Nanobody mutants against an EthD family reductase

The target is an EthD family reductase from an unclassified member of the Cyanobacteriota; the sequence used may be one domain of it.

Target sequence: MTVSFFAIYKVPADKAVFDAHYFGTHRQLAQAIPGLLDYRINRVVASQMGESDLHMIVELVFESHSALKAAMASPQAKVAAQDVLKFGGEVVRFYVTEPASGPVI
Starting nanobody: QVQLVESGGGLVQAGGSLRLSCAASGRTSSIGAMGWFRQAPGKEREFVAAIFLYLDTTYYADSVKGRFTISRDNAKNTVYLQMNSLKPEDTAVYYCAAQLKGSGGLAPEDYQYWGQGTQVTVSS

This is the structural model for those sequences.
Amino acid sequence: MTVSFFAIYKVPADKAVFDAHYFGTHRQLAQAIPGLLDYRINRVVASQMGESDLHMIVELVFESHSALKAAMASPQAKVAAQDVLKFGGEVVRFYVTEPASGPVI
Amino acid sequence: QVQLVESGGGLVQAGGSLRLSCAASGRTSSIGAMGWFRQAPGKEREFVAAIFLYLDTTYYADSVKGRFTISRDNAKNTVYLQMNSLKPEDTAVYYCAAQLKGSGGLAPEDYQYWGQGTQVTVSS
């Protein structure tokens, strides 16, 4: 059962500055994290319930909780984590998720 | 229902070191992250460091990176801030803060519980 580390970003003060740093620097640092199975970057383009307070939803996929924990202990993950503070520290939220199954849909 | 008590503040000369402690009590199992913020006279409260307890991931403000280290006791209820190479601009009241599981952020609004603060004064 895979697990995901999410970085969810609220709308920053300057979207262009955020995007320039994210795609110019941060993406390469995140791609270097060991054990990464998939890296999904989703720009929020609309909200069905009115204006969105979110700018970007990012998912890092790992094989297991153990693989995620090992990855986040790596030097590469520490570099990526510290880099978040340069462009997104005031607007980021972090979550760990696993696929839901059973009666809840 | 979580109480936080800071200790370890004081007066130190520039270049010196201090270690702050923050003891949590109450419903500590509900805590997802702990961190340190500081406020100098006439300035806004600023982020210093945080640790997210599930992954043990740490975050540092650029102004303290390389000089300060956040850590926790394996007993799970105490967080430390080791402050090395202290500068006069580090002078502030330091606040311990705790975040409920599921909050996930680094901003002051993401923290639900706050200590009373401990004074750190760095003389030149």

Every structure and binding effect described here was computed, and none was measured. Residues are numbered sequentially along each chain, not by an antibody scheme.

1. The first mutant carried a single swap in CDR3, Lys101 to Glu. In the starting design, which served as the first reference, Lys101 had no steady contact with the target. Predicted affinity was essentially unchanged, and the reference stayed as it was. Glu101 found no steady partner either, which probably explains why reversing the charge mattered so little. The backbone hydrogen bond from the binder's Tyr60 to target Gln82 disappeared from the model, without a visible penalty.

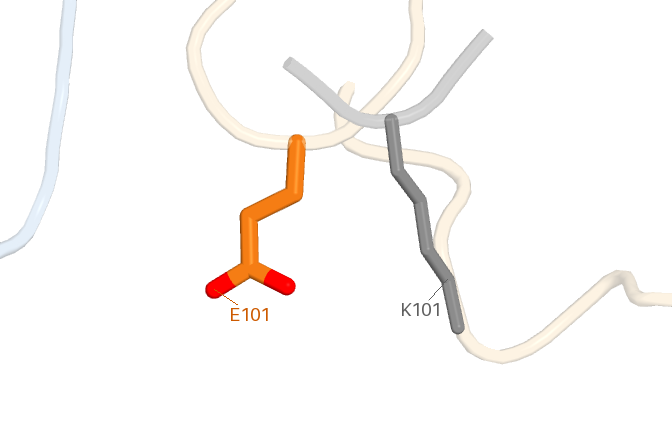
Close-up of Lys101 to Glu, with the old side chain in gray and the new one in orange; no target residue (these would be blue) is close enough to be drawn. In every panel, a dashed line is a polar contact in that particular model; the discussion ignores those that don't recur across predictions.

2. In CDR2, Leu55 was swapped to Met. The leucine packed against Phe5 and Val96 on target strands and against Leu68 and Lys69 on a helix. The mutant was inferior to the reference by the score, so Leu55 was kept. Met55 still touched Phe5, Leu68 and Lys69 and reached Met72, but it lost Val96, while the binder's Thr57 let go of Met72. Methionine is more flexible than leucine, and holding it in place may have cost more than the new contact returned.

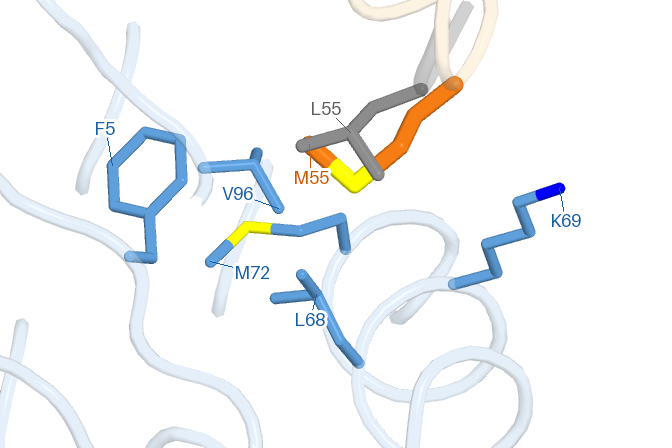
Close-up of Leu55 to Met, with target residues Phe5, Leu68, Lys69, Met72 and Val96.

3. Tyr59, also in CDR2, was swapped to Val. The tyrosine lay against Ala81 and Leu85 on a target helix and Phe94 on a strand. The mutant was predicted to bind more weakly than the reference and was dropped. Val59 kept only Leu85, and Thr57 again lost Met72. The likely reason is size: valine is too small to cover the surface that the aromatic ring had covered.

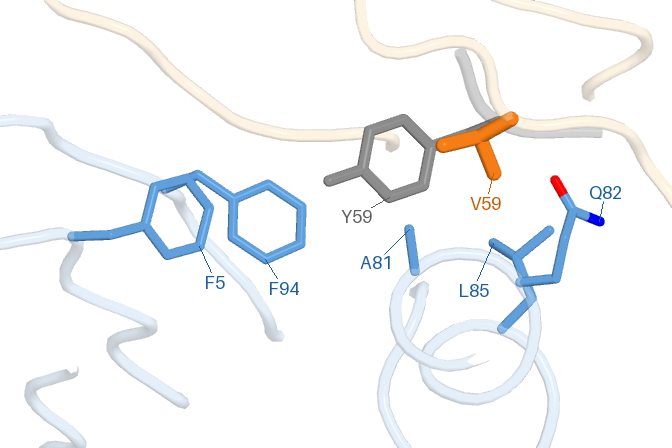
Close-up of Tyr59 to Val, with target residues Phe5, Ala81, Gln82, Leu85 and Phe94.

4. This mutant combined two CDR3 swaps, Gly102 to Arg and Ala107 to Phe. Gly102 sat at the edge of contact with target Tyr95, and Ala107 was similarly marginal to Glu90. Together the swaps were expected to reduce affinity, and the reference was retained. Arg102 gained nothing firm, whereas Phe107 packed against Gly89 and Glu90 in a target loop. Elsewhere, the binder's Phe52 lost Phe94. That loss may have offset the new loop contacts, but the pair does not show which swap did the harm.

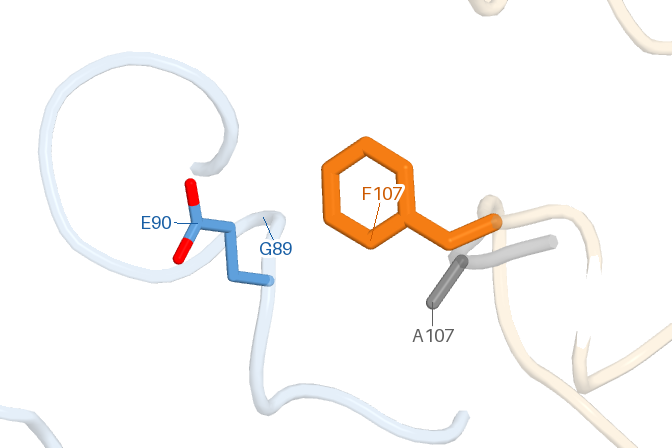
Close-up of Ala107 to Phe, with target residues Gly89 and Glu90.

5. Here Tyr59 was swapped to Asn in CDR2 and Leu106 to Gln in CDR3. In the reference, Tyr59 packed on Ala81, Leu85 and Phe94, and Leu106 shared Phe94 with it. Predicted affinity fell sharply, and neither swap was kept. The complex could not be modelled with confidence, so no new contacts can be read from it. Both swaps put a polar amide where a larger or greasier side chain had met a largely hydrophobic patch, which probably weakened the fit; their separate shares are unknown.

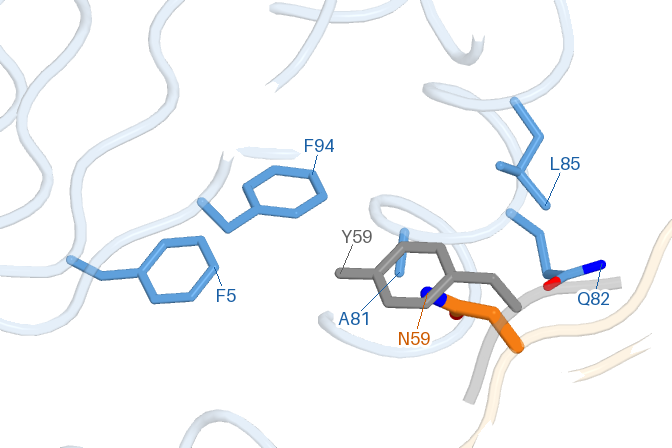
Close-up of Tyr59 to Asn, with target residues Phe5, Ala81, Gln82, Leu85 and Phe94.

6. Two small CDR3 residues were enlarged, Gly105 to Leu and Ala107 to Leu. Gly105 had only grazed target Val92 and Arg93, and Ala107 had only grazed Glu90. The double mutant was superior by the score and became the new reference. Leu105 packed on Leu85 and Val92, Leu107 on Glu90, and the neighboring Leu106 picked up Gly89. CDR2 gave some ground: Phe52 lost Phe94, Tyr54 lost Lys69 and Thr57 lost Met72. Added hydrophobic surface in CDR3 plausibly outweighed those losses, although the credit belongs to the pair.

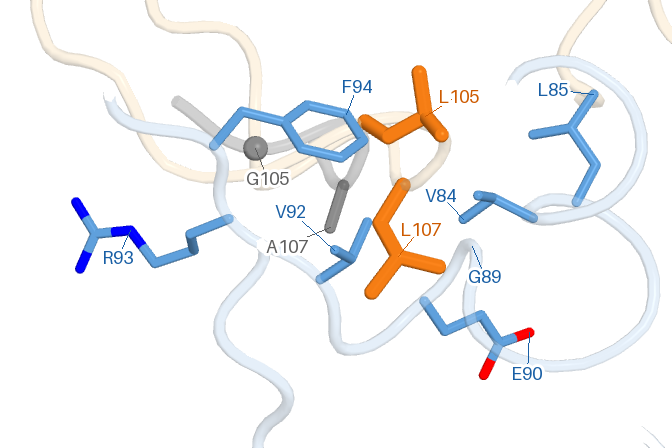
Close-up of Gly105 to Leu and Ala107 to Leu, with target residues Val84, Leu85, Gly89, Glu90, Val92, Arg93 and Phe94.

7. Both new leucines were then swapped to glycine, Leu105 to Gly and Leu107 to Gly. This restored the original residue at 105 but left 107 smaller than the original alanine. The leucines had been covering Leu85, Val92 and Glu90. The mutant was predicted to bind more weakly, so both leucines stayed. Gly105 merely skimmed Val92 and Arg93, Gly107 had no steady contact, and Leu106 lost Gly89. Tyr54 and Thr57 recovered Lys69 and Met72, and Gly104 regained a backbone-to-backbone hydrogen bond with Phe94. These gains apparently did not make up for the missing side chains.

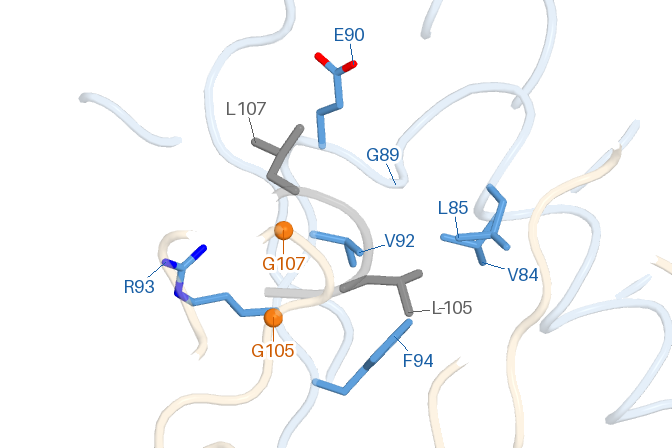
Close-up of Leu105 to Gly and Leu107 to Gly, with target residues Val84, Leu85, Gly89, Glu90, Val92, Arg93 and Phe94.

8. Leu106, between the two leucines in CDR3, was swapped to Ile. In the reference it packed on Leu85, Gly89 and Glu90. The swap was expected to enhance affinity, and Ile106 was carried forward. It held Gly89 and Glu90 but no longer touched Leu85, so the contact pattern does not explain the gain. Isoleucine keeps the size and greasiness of leucine; its different branching may simply suit the loop better.

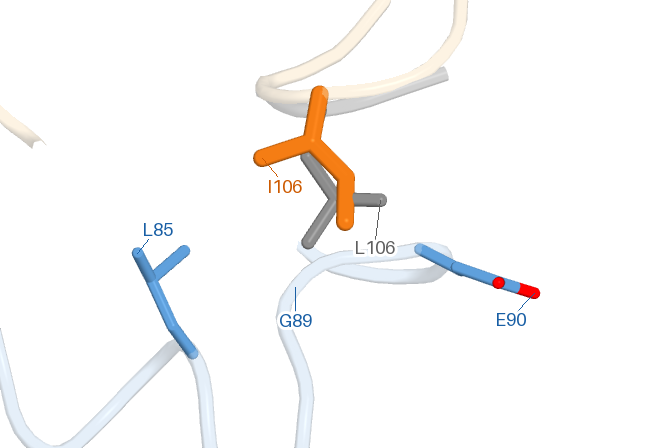
Close-up of Leu106 to Ile, with target residues Leu85, Gly89 and Glu90.

9. The same exchange was made in CDR2, Leu55 to Ile. By this stage Leu55 packed on Phe5, Leu68 and Met72. The mutant was far inferior by the score, and the reference held. Ile55 kept Phe5 and Leu68 but lost Met72, while the binder's Asp110 formed a salt bridge with target Arg93. One lost contact seems a thin explanation for so large a drop, particularly with a salt bridge gained, and the cause remains unclear.

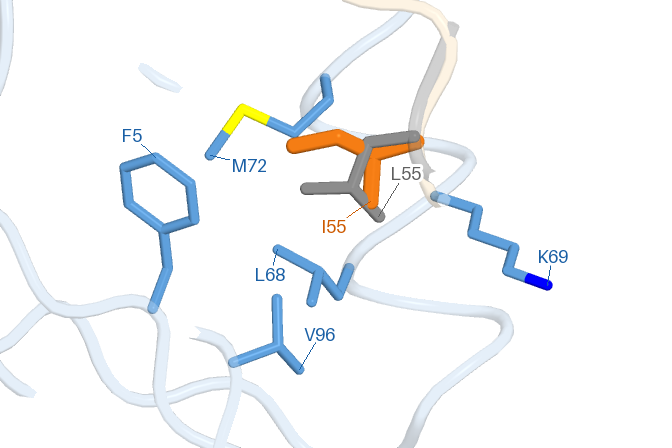
Close-up of Leu55 to Ile, with target residues Phe5, Leu68, Lys69, Met72 and Val96.

10. Tyr59 to Trp in CDR2 was paired with Gly102 to Ile in CDR3. Tyr59 still packed on Ala81, Leu85 and Phe94; Gly102 had no steady contact. Predicted affinity fell, and both swaps were discarded. Yet Trp59 kept all three contacts and its side chain added a hydrogen bond to the backbone of Ala81, while Ile102 packed on Arg93 and Tyr95. Phe52 and Tyr54 also gained contacts, and Leu105 exchanged its packing on Leu85 for a backbone-to-backbone hydrogen bond with Gly89. The contacts do not account for the result; strain from fitting two bulkier side chains is one possibility.

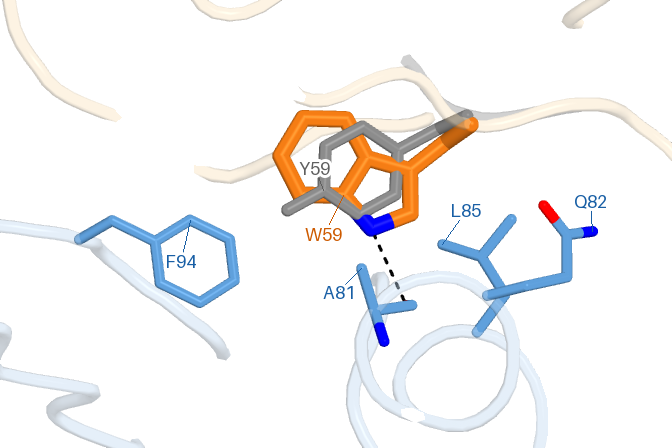
Close-up of Tyr59 to Trp, with target residues Ala81, Gln82, Leu85 and Phe94.

11. Ile106 in CDR3 was swapped to Phe. The isoleucine rested on Gly89 and Glu90. This mutant was predicted to bind much more weakly, and Ile106 remained. Phe106 itself touched more of the target, namely Leu85, Gly89, Val92 and Phe94. However, Leu105 lost both Leu85 and Val92, and Tyr59 lost Leu85. The larger ring seems to have taken space its neighbors were using, which scattered gains by Phe52, Tyr54 and Ser103 did not repay.

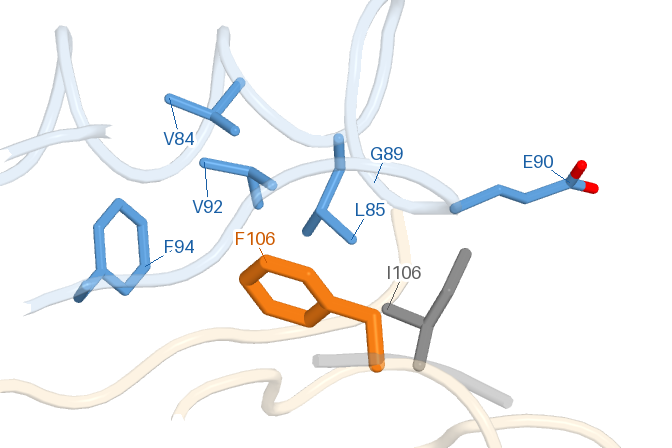
Close-up of Ile106 to Phe, with target residues Val84, Leu85, Gly89, Glu90, Val92 and Phe94.

12. Tyr54 to Phe in CDR2 was combined with Ser103 to Asp in CDR3. Tyr54 hydrogen-bonded to target His65 and packed on Val96; Ser103 made a backbone hydrogen bond to Arg93. The mutant was inferior by the score, leaving the reference in place. Phe54 kept Val96 but, without a hydroxyl, lost the bond to His65. Asp103 kept its backbone bond and also packed on Arg93, an oppositely charged partner. The lost hydrogen bond is a reasonable suspect, though the two swaps were not separated.

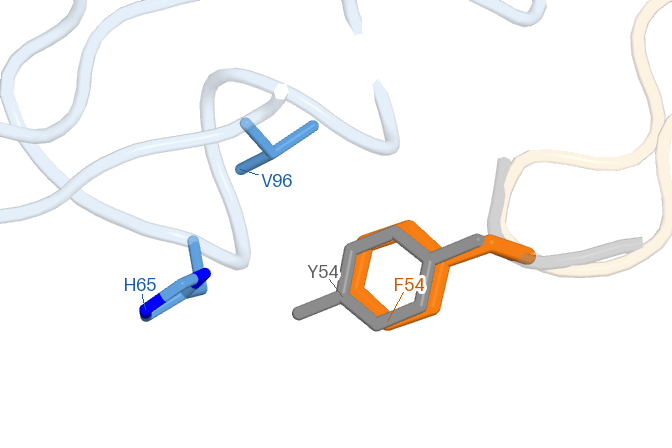
Close-up of Tyr54 to Phe, with target residues His65 and Val96.

13. Leu55 in CDR2 was swapped to Glu, replacing a greasy side chain that packed on Phe5, Leu68 and Met72 with a charged one. Predicted affinity rose, and Glu55 entered the reference. It kept Leu68 and Met72 and gave up Phe5. Around it, Phe52 regained Phe94, and Tyr54 gained both Leu68 and Lys69. A negative charge in the neighborhood of Lys69 may be favorable, although no salt bridge between the two was modelled.

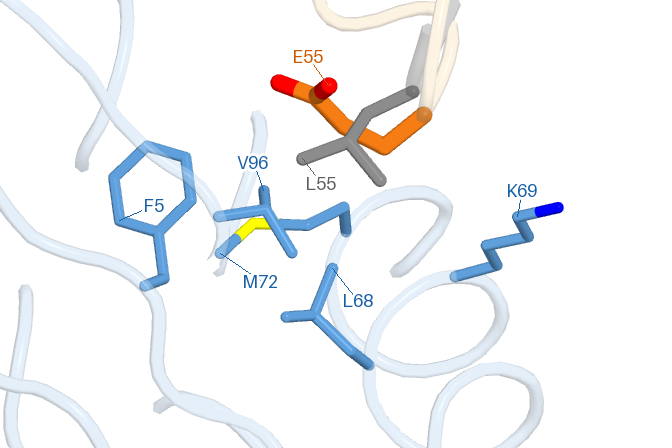
Close-up of Leu55 to Glu, with target residues Phe5, Leu68, Lys69, Met72 and Val96.

14. Gly102 to Arg was made on its own in CDR3. The glycine's backbone now hydrogen-bonded to Tyr95 on a target strand. The swap was expected to reduce affinity and was not kept. Arg102 lost that hydrogen bond and hovered at the margins of Arg93 and Tyr95, while Tyr54 lost Leu68. Placing a positive charge near the target's own Arg93 is probably unhelpful.

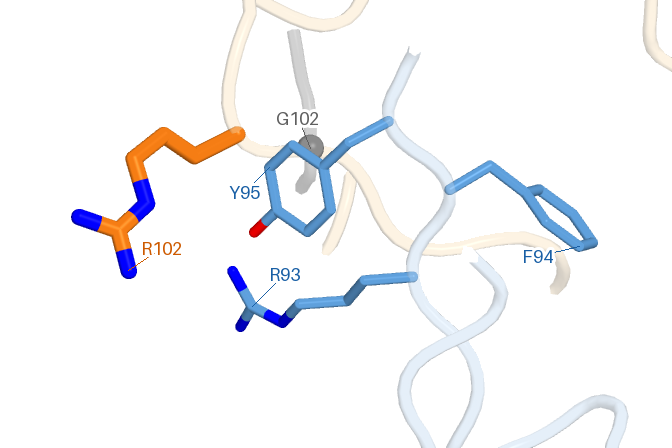
Close-up of Gly102 to Arg, with target residues Arg93, Phe94 and Tyr95.

15. Two CDR2 aromatics changed together, Phe52 to Leu and Tyr54 to His. Phe52 packed on Phe94; Tyr54 hydrogen-bonded to His65 and packed on His65, Leu68, Lys69 and Val96. The double mutant was far inferior by the score, and the reference was unchanged. The nanobody was modelled in a different pose, with Leu52 against Ala16 and Val17 and His54 without a steady contact. Losing two aromatic anchors may have undermined the original docking, but neither swap can be blamed alone.

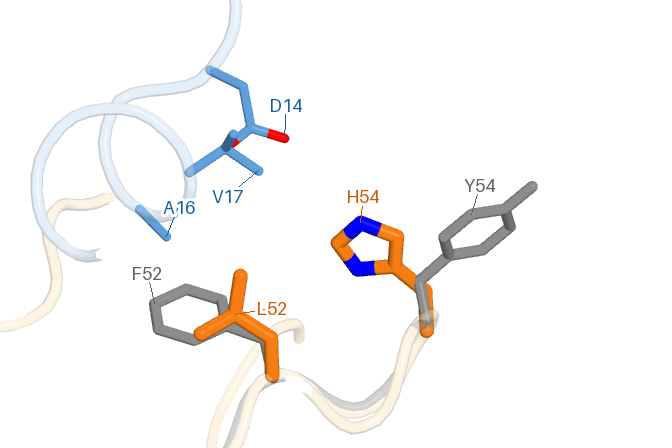
Close-up of Tyr54 to His and Phe52 to Leu, with the old binder laid onto the new pose and target residues Asp14, Ala16 and Val17.

16. Tyr54 to Leu and Tyr59 to Phe were combined, both in CDR2. Tyr54 had its hydrogen bond to His65 and its packing on the helix and Val96; Tyr59 covered Ala81, Leu85 and Phe94. This pair was predicted to bind much more weakly and was rejected. No reliable arrangement of the complex emerged, so the new contacts are unknown. Both swaps remove a hydroxyl, and Leu54 also removes a ring, which likely hurt, but the shares cannot be divided.

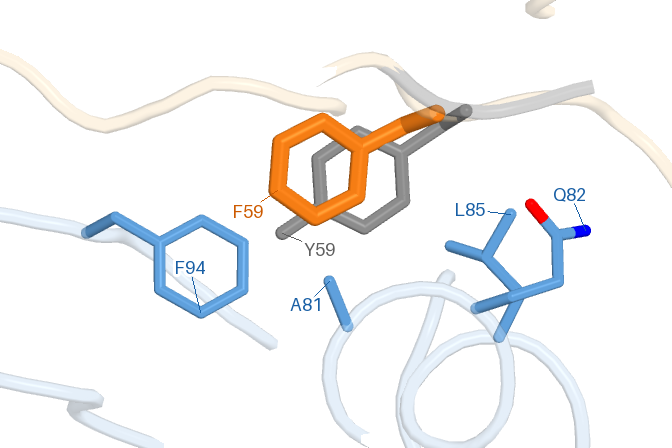
Close-up of Tyr59 to Phe, with target residues Ala81, Gln82, Leu85 and Phe94.

The overall best design was therefore the reference carrying Glu55, Leu105, Ile106 and Leu107, which is predicted to bind far more tightly than the starting nanobody.

Final nanobody: QVQLVESGGGLVQAGGSLRLSCAASGRTSSIGAMGWFRQAPGKEREFVAAIFLYEDTTYYADSVKGRFTISRDNAKNTVYLQMNSLKPEDTAVYYCAAQLKGSGLILPEDYQYWGQGTQVTVSS

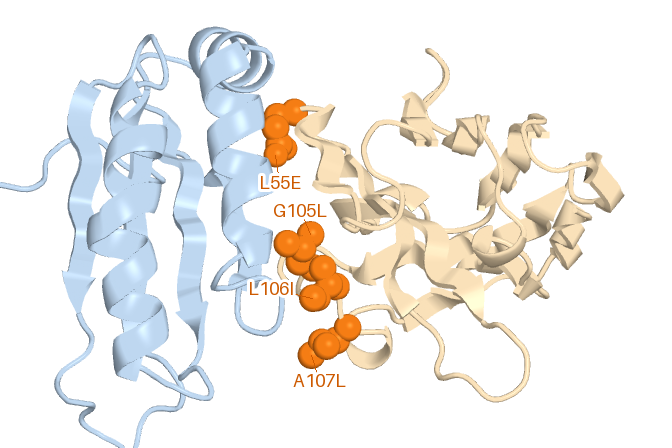
The whole final complex, with the target in pale blue, the binder in pale orange and the side chains that differ from the start as orange spheres.

What the predictions favor against this target is an aromatic CDR2 working beside a compact, greasy CDR3 tip. Tyr59 suits the patch formed by Ala81, Leu85 and Phe94: valine alone was worse, and asparagine, tryptophan and phenylalanine all appeared in losing pairs. Tyr54 offers both a ring and a hydrogen bond to His65; every pair that replaced it lost, so keeping it is the safer choice, as it is for Phe52, which was tested only once and in company.

Position 55, facing Leu68 and Met72, favored glutamate over leucine, while methionine and isoleucine were worse than leucine. More grease is not what this spot calls for. In CDR3, leucines at 105 and 107 helped as a pair over Leu85, Glu90 and Val92, and trimming both to glycine hurt. Between them, position 106 favored isoleucine; phenylalanine made more contacts of its own but crowded its neighbors, and glutamine failed alongside a change at 59.

Gly102 is best left small: arginine alone was worse, and isoleucine was part of a losing pair. The things to avoid are a positive charge near Arg93, an oversized ring at 106 and the loss of CDR2 aromatics. A longer list of contacts did not reliably mean a better prediction.